# Mutating a minibinder against 2-keto-3-deoxy-galactonokinase

An aspartate sits amid nonpolar side chains at this site on 2-keto-3-deoxy-galactonokinase from Budvicia aquatica. A 63-residue minibinder meets the site mainly through a strand and a helix. All structures and binding effects here are computed, and only experiments could confirm them.

Target sequence: MASCEMMDVMRGEETETIGVISLFDITGPALVILPGSHSKFVKLDNNNNIVSSATTIAGELLSVVTQNTILANSLDHQFTNIIDQEYLLQGAKLCREVGLARSCFSVRILDLFSQTTLNQRANFLLGTILYSDILTIKNSQALACEPDSTIVICGKKNFKRSVRNTY

Starting binder: EEEVVLLVYIFKASDPLDFDELKLFGFAGVFLFVSGDDDDEDVLVLAEEDPDYRVGKKKIKLN

Structure prediction before any mutation:
Amino acid sequence: MASCEMMDVMRGEETETIGVISLFDITGPALVILPGSHSKFVKLDNNNNIVSSATTIAGELLSVVTQNTILANSLDHQFTNIIDQEYLLQGAKLCREVGLARSCFSVRILDLFSQTTLNQRANFLLGTILYSDILTIKNSQALACEPDSTIVICGKKNFKRSVRNTY
Amino acid sequence: EEEVVLLVYIFKASDPLDFDELKLFGFAGVFLFVSGDDDDEDVLVLAEEDPDYRVGKKKIKLN
Repeated sequence: MASCEMMDVMRGEETETIGVISLFDITGPALVILPGSHSKFVKLDNNNNIVSSATTIAGELLSVVTQNTILANSLDHQFTNIIDQEYLLQGAKLCREVGLARSCFSVRILDLFSQTTLNQRANFLLGTILYSDILTIKNSQALACEPDSTIVICGKKNFKRSVRNTY
Repeated sequence: EEEVVLLVYIFKASDPLDFDELKLFGFAGVFLFVSGDDDDEDVLVLAEEDPDYRVGKKKIKLN
């Protein structure tokens, strides 16, 4: 019986992955990452066969932390839409050093004890959350990324009715 | 009419795998594209400034 860590659920990500590798002429071995509320990680062998996948709830975690925790006031309930590389990296590095829950709380520490902007704190949180996905890539046995694998991070949007989605 | 836009960030994995600031920035850029505001002009600017970004488009007829 396979361990839970080796198991996953897909609902169309197979077709999406095939479309990405075809459109961008990707040749395995590869890891295709589909970020979102539930981020998908799809491992491809050297013949572009899907051999495994993993799922995280990174986008959902980001939303819940921003909207529904004690950190919400430090973020004014807002996601970032402007990348701040310095704070993004600081958040990721702290998550690596002390773990997700502790590093998320540092958003509040920055708010109380430093001269940071909302966008800087939001980028810190994003960095923390994204590092938890990086940790999944590094540690998941299902994904066991081979040396020299091509990493493909792909976002998709549909623009129906000739208008973009807005917030 | 309907259009599907793909934003991808592509690089070779290191051994051990290391997401330095450039790869983290690329990851964040795609993440914001998926979840955030839908300004295609900003996405295309990112792709022009960083060769590891690529953009693909596919038109879909609605009728």

Each round mutates the reference, meaning the best binder so far.

## Round 1: F27Y

Q: Phe27, in the binder's first helix, touches target Ile33, Pro35, Leu130, Asp133, Ile134 and Ile153. What does adding a hydroxyl do?

A: It is predicted to diminish binding. Tyr27 hydrogen-bonds to target Asp133 but loses Ile134. That bond may not repay the cost of burying a polar group.

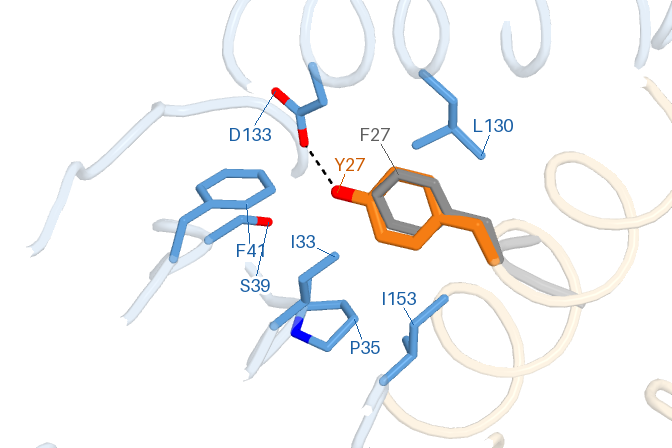
F27Y near target Pro35, Leu130 and Asp133, with the old side chain gray, the new orange and target residues blue. Dashes in these pictures mark polar contacts in a single prediction; a bond that most other predictions lack is treated as absent in the text.

## Round 2: L7W

Q: Leu7, in the binder's first strand, forms a backbone hydrogen bond with target Gly155. How does tryptophan fare?

A: The modelled interface deteriorates. Trp7 keeps that bond and adds no contact, so its bulk may be a burden.

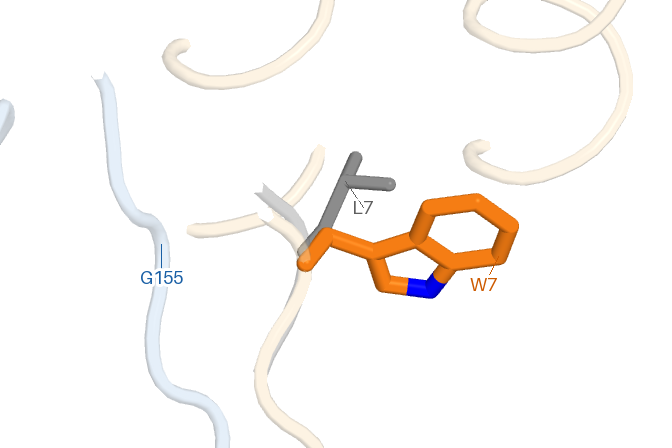
L7W beside target Gly155.

## Round 3: D37A

Q: Binder loop residue Asp37 hydrogen-bonds through its backbone to target Lys157. What if it becomes alanine?

A: This is predicted to boost binding, and D37A enters the reference. The bond persists, while binder Glu3 gains contact with target Phe159, and binder Tyr9 with target Ile153. Shedding a charge may help this acidic loop settle.

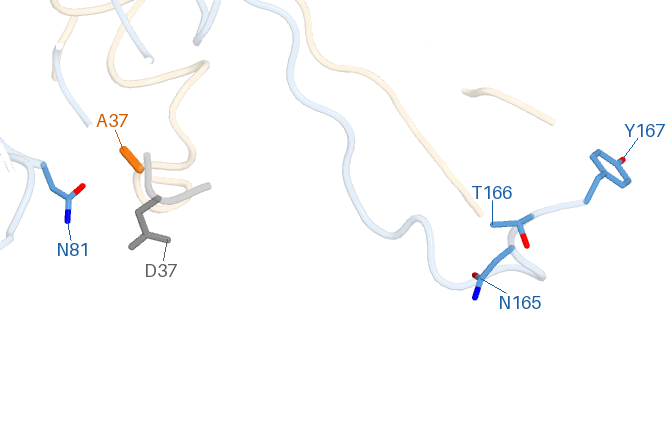
D37A with target Asn81, Asn165, Thr166 and Tyr167.

## Round 4: V8T

Q: Binder strand residue Val8 rests against target Phe24, Val152 and Cys154. How does similarly shaped threonine compare?

A: It is inferior by the score. Thr8 retains Phe24 and Cys154 but loses Val152, suggesting that this greasy patch prefers a methyl to a hydroxyl.

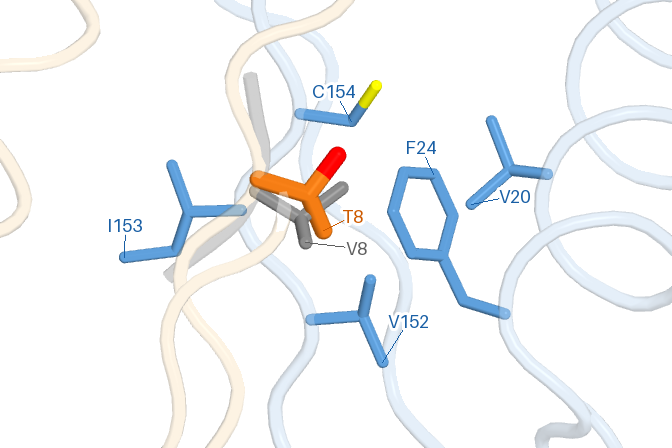
V8T near target Phe24, Val152 and Cys154.

## Round 5: L17M

Q: Leu17, in a binder loop, touches target Ile137. What does methionine bring?

A: A predicted loss. Met17 also reaches target Lys138, but the loop's contacts shift, with binder Asp15 leaving target Pro147. Branched leucine may hold the loop more steadily.

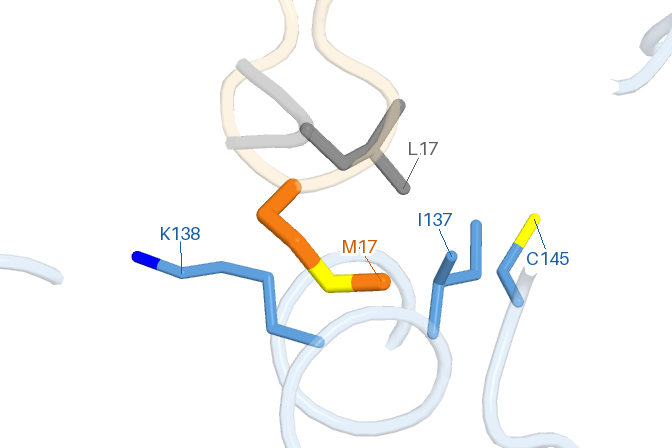
L17M with target Ile137, Lys138 and Cys145.

## Round 6: F25W

Q: Binder helix residue Phe25 lies against target Gln85. What happens with tryptophan's larger ring?

A: The mutation is computed to be unfavorable. Trp25 adds target Ile83, yet binder Lys12 loses its hydrogen bond to target Thr150. Accommodating the ring may disturb other parts of the interface.

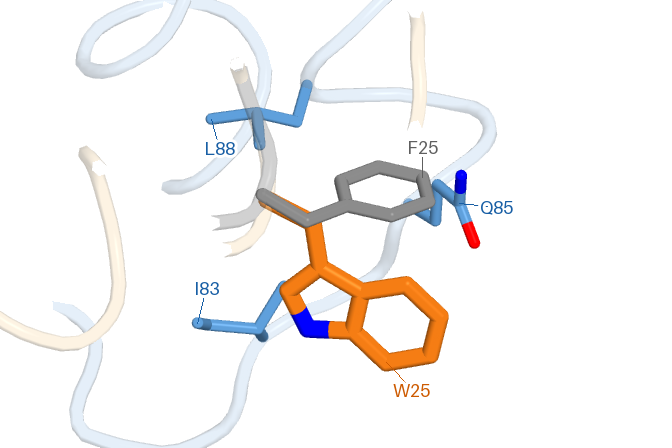
F25W near target Ile83, Gln85 and Leu88.

## Round 7: Y9A

Q: Binder strand residue Tyr9 meets target Ile153 through both side-chain contact and backbone pairing. What follows from trimming it to alanine?

A: The modelled interface improves, and Y9A joins D37A in the reference. Ala9 keeps only the pairing, while binder Ser14 gains backbone bonds to target Asp148 and Ser149 and contact with Ile151. Removing the ring may let the following loop reseat.

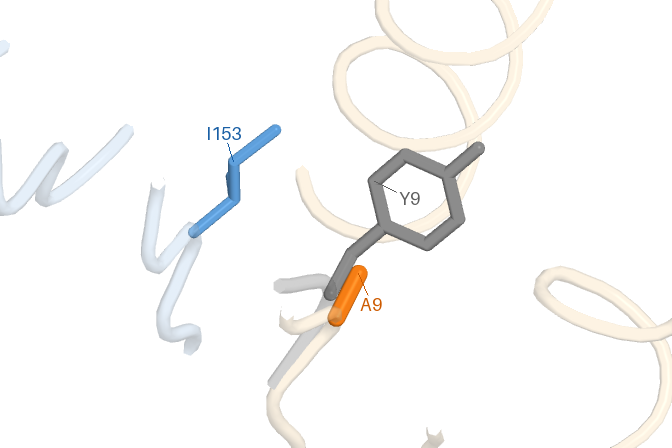
Y9A beside target Ile153.

## Round 8: F25K

Q: Binder Phe25 now touches target Gln85 and Leu88. How does lysine do here?

A: It is predicted to diminish binding. Lys25 hydrogen-bonds to Gln85 and reaches target Ile83 but leaves Leu88. Together with F25W, this suggests a preference for a medium-sized nonpolar ring.

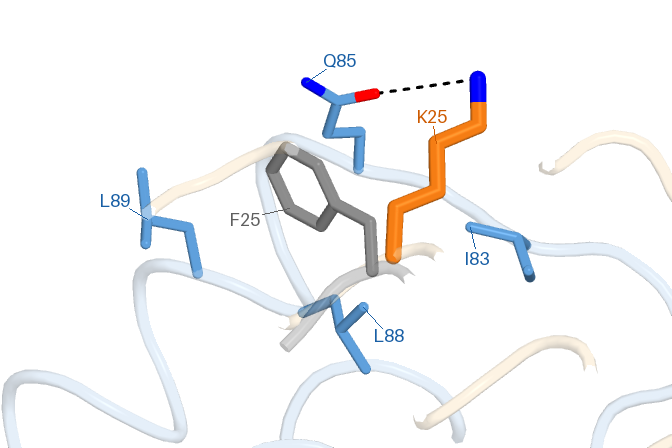
F25K with target Ile83, Gln85 and Leu88.

## Round 9: F33T

Q: Binder helix residue Phe33 lies along target Gly155, Lys156 and Lys157, its backbone bonding to Lys157. What does threonine change?

A: The predicted loss is large. Thr33 only grazes Lys157, probably because a short side chain cannot cover the surface that glycine leaves open.

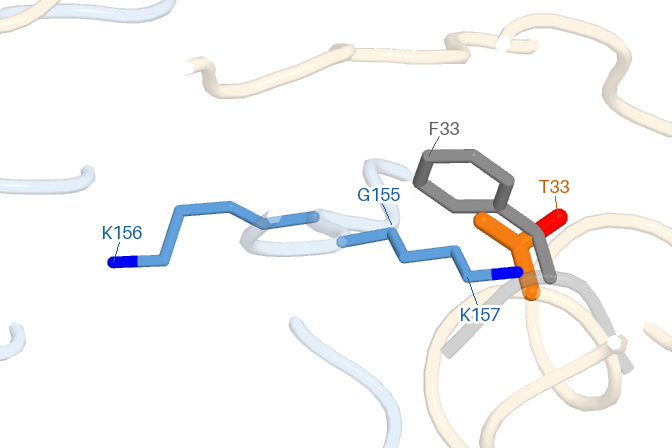
F33T against target Gly155, Lys156 and Lys157.

## Round 10: S14L

Q: Binder loop residue Ser14 pairs with the backbone of target Asp148 and Ser149 and touches Ile151. What if leucine replaces it?

A: The result is inferior by the score. Leu14 loses those contacts and merely brushes target Pro147 and Asp148. Close backbone approach may require a small residue.

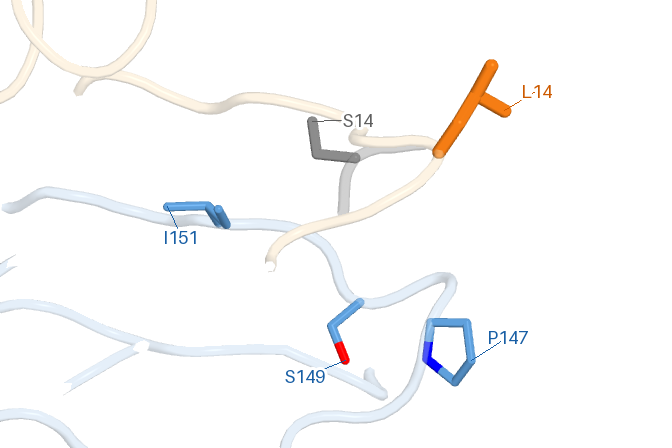
S14L near target Pro147, Ser149 and Ile151.

## Round 11: V4E

Q: Binder strand residue Val4 leans on target Lys156. How does negatively charged glutamate fare?

A: It is computed to be unfavorable, although Glu4 keeps the contact and adds a salt bridge. Desolvation and glutamate's lower strand propensity may outweigh the attraction.

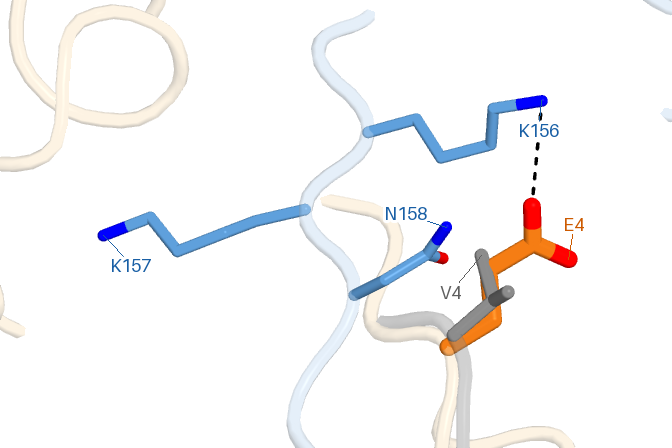
V4E with target Lys156, Lys157 and Asn158.

## Round 12: L7M

Q: Binder Leu7 still pairs with target Gly155. What does flexible methionine do in this strand?

A: It brings a predicted loss. The pairing survives, though binder Ala37 loses its bond to target Lys157. As with tryptophan, local contacts do not explain the result.

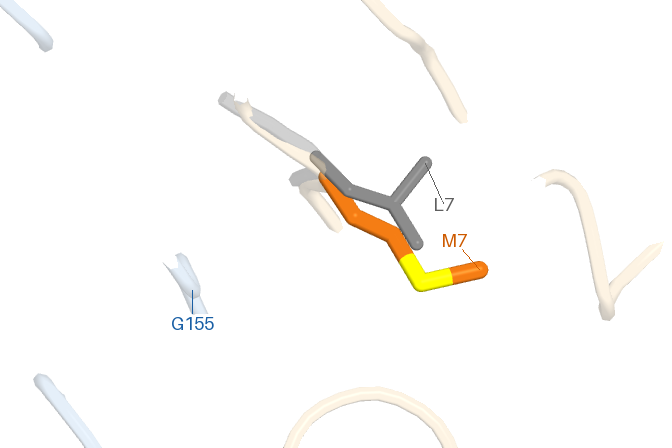
L7M beside target Gly155.

## Round 13: L24Q

Q: Binder helix residue Leu24 nestles among target Leu88, Leu89 and Leu130. What is the effect of glutamine?

A: The modelled interface deteriorates. Gln24 keeps only Leu89 of these and picks up target Ile134. Its amide probably lacks hydrogen-bond partners in this hydrophobic cluster.

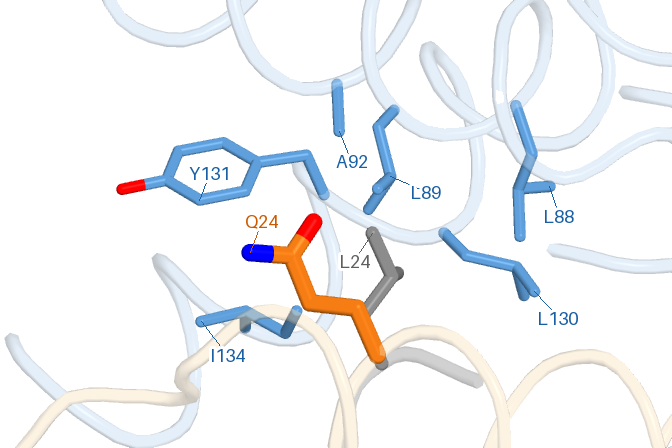
L24Q among target Leu88, Leu89, Leu130 and Ile134.

## Round 14: K12R

Q: Binder loop residue Lys12 skims target Ser149 and Thr150. How does arginine compare?

A: Predicted binding is about the same, and the reference stays. Arg12 makes equally faint contact, so the swap probably matters little to the target.

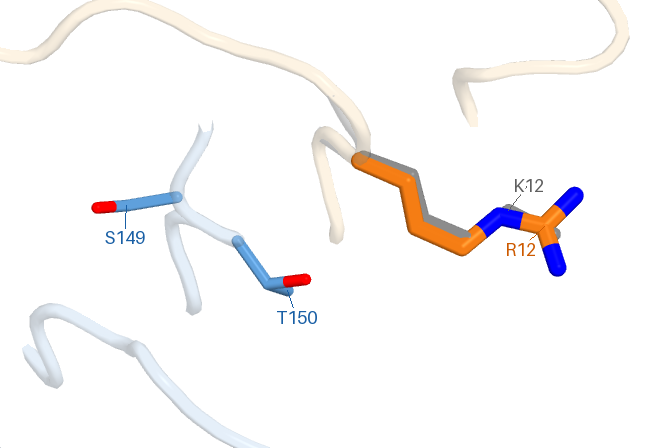
K12R near target Ser149 and Thr150.

## Round 15: A37N

Q: Binder loop residue Ala37 touches target Asn81 and bonds through its backbone to Lys157. What does asparagine do?

A: It is computed to be roughly neutral, so alanine stays. Asn37 has no lasting target contact. Its parity with alanine suggests that removing aspartate's charge is what counts.

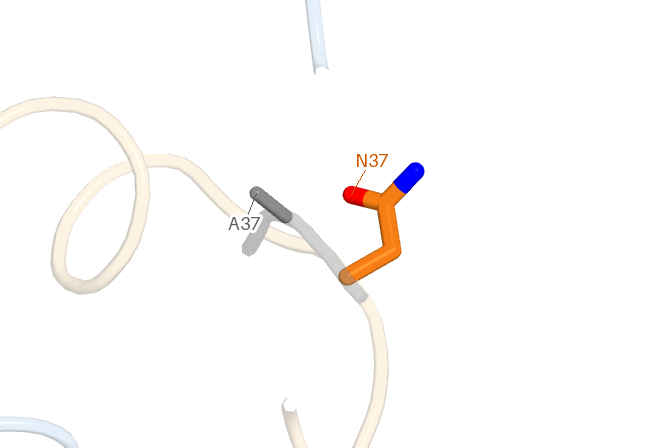
A37N, with the old binder overlaid on the new pose and no target residue close enough to draw.

## Round 16: D40E

Q: Asp40, in the binder's second helix, has no consistent target partner. What if it lengthens to glutamate?

A: The designs are about level by the score, and the reference stands. Glu40 keeps the charge and likewise finds no partner, which probably explains the tie.

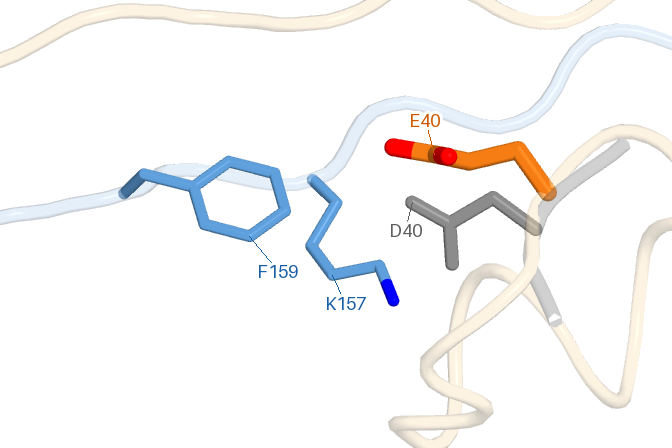
D40E with target Lys157 and Phe159.

## Round 17: F33M

Q: Binder Phe33 spans target Gly155, Lys156 and Lys157. How does methionine serve at this helix position?

A: It is predicted to diminish binding sharply. Met33 touches the same residues but loses the backbone bond to Lys157. Alongside F33T, this suggests that the flat ring helps position the helix.

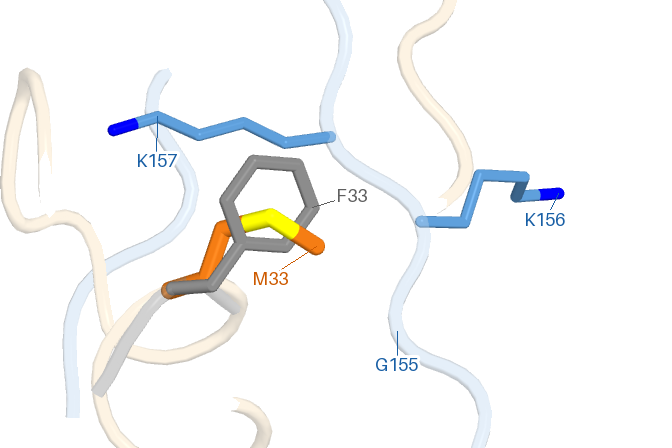
F33M against target Gly155, Lys156 and Lys157.

## The resulting design

The best design by prediction carries D37A and Y9A, and its interface is modelled with confidence.

Final binder: EEEVVLLVAIFKASDPLDFDELKLFGFAGVFLFVSGADDDEDVLVLAEEDPDYRVGKKKIKLN

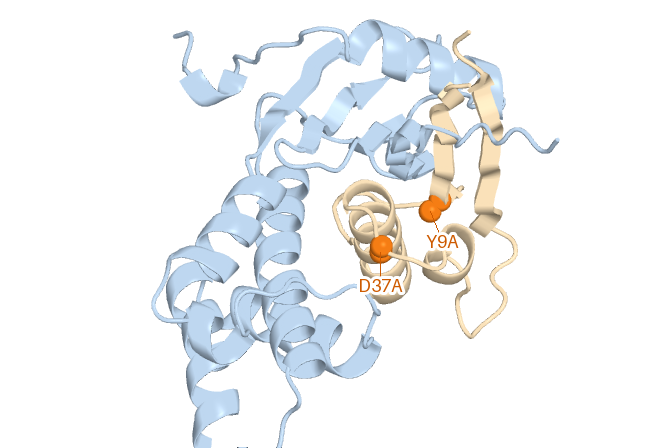
The whole complex, with the target pale blue, the binder pale orange and the side chains changed by Y9A and D37A as orange spheres.

## What this target wants

The predictions favor a binder strand whose positions 3, 5, 7, 9 and 11 pair with the target backbone from Phe159 to Ile151. Alanine suffices at binder position 9, while Val4, Leu7 and Val8 are preferred to the replacements tried.

In the binder helix, they favor nonpolar side chains: Leu24 in the target's leucine cluster, Phe25 beside it, Phe27 by target Pro35, and especially Phe33 over target Gly155 to Lys157. Binder Phe31 also makes broad contact but is untested. In the binder loops, they favor small Ser14, branched Leu17 and an uncharged residue at 37.

The models argue against removing the ring at binder position 33, adding bulk at 7, 14 or 25, and putting polar groups into nonpolar contacts, even where a new hydrogen bond or salt bridge forms.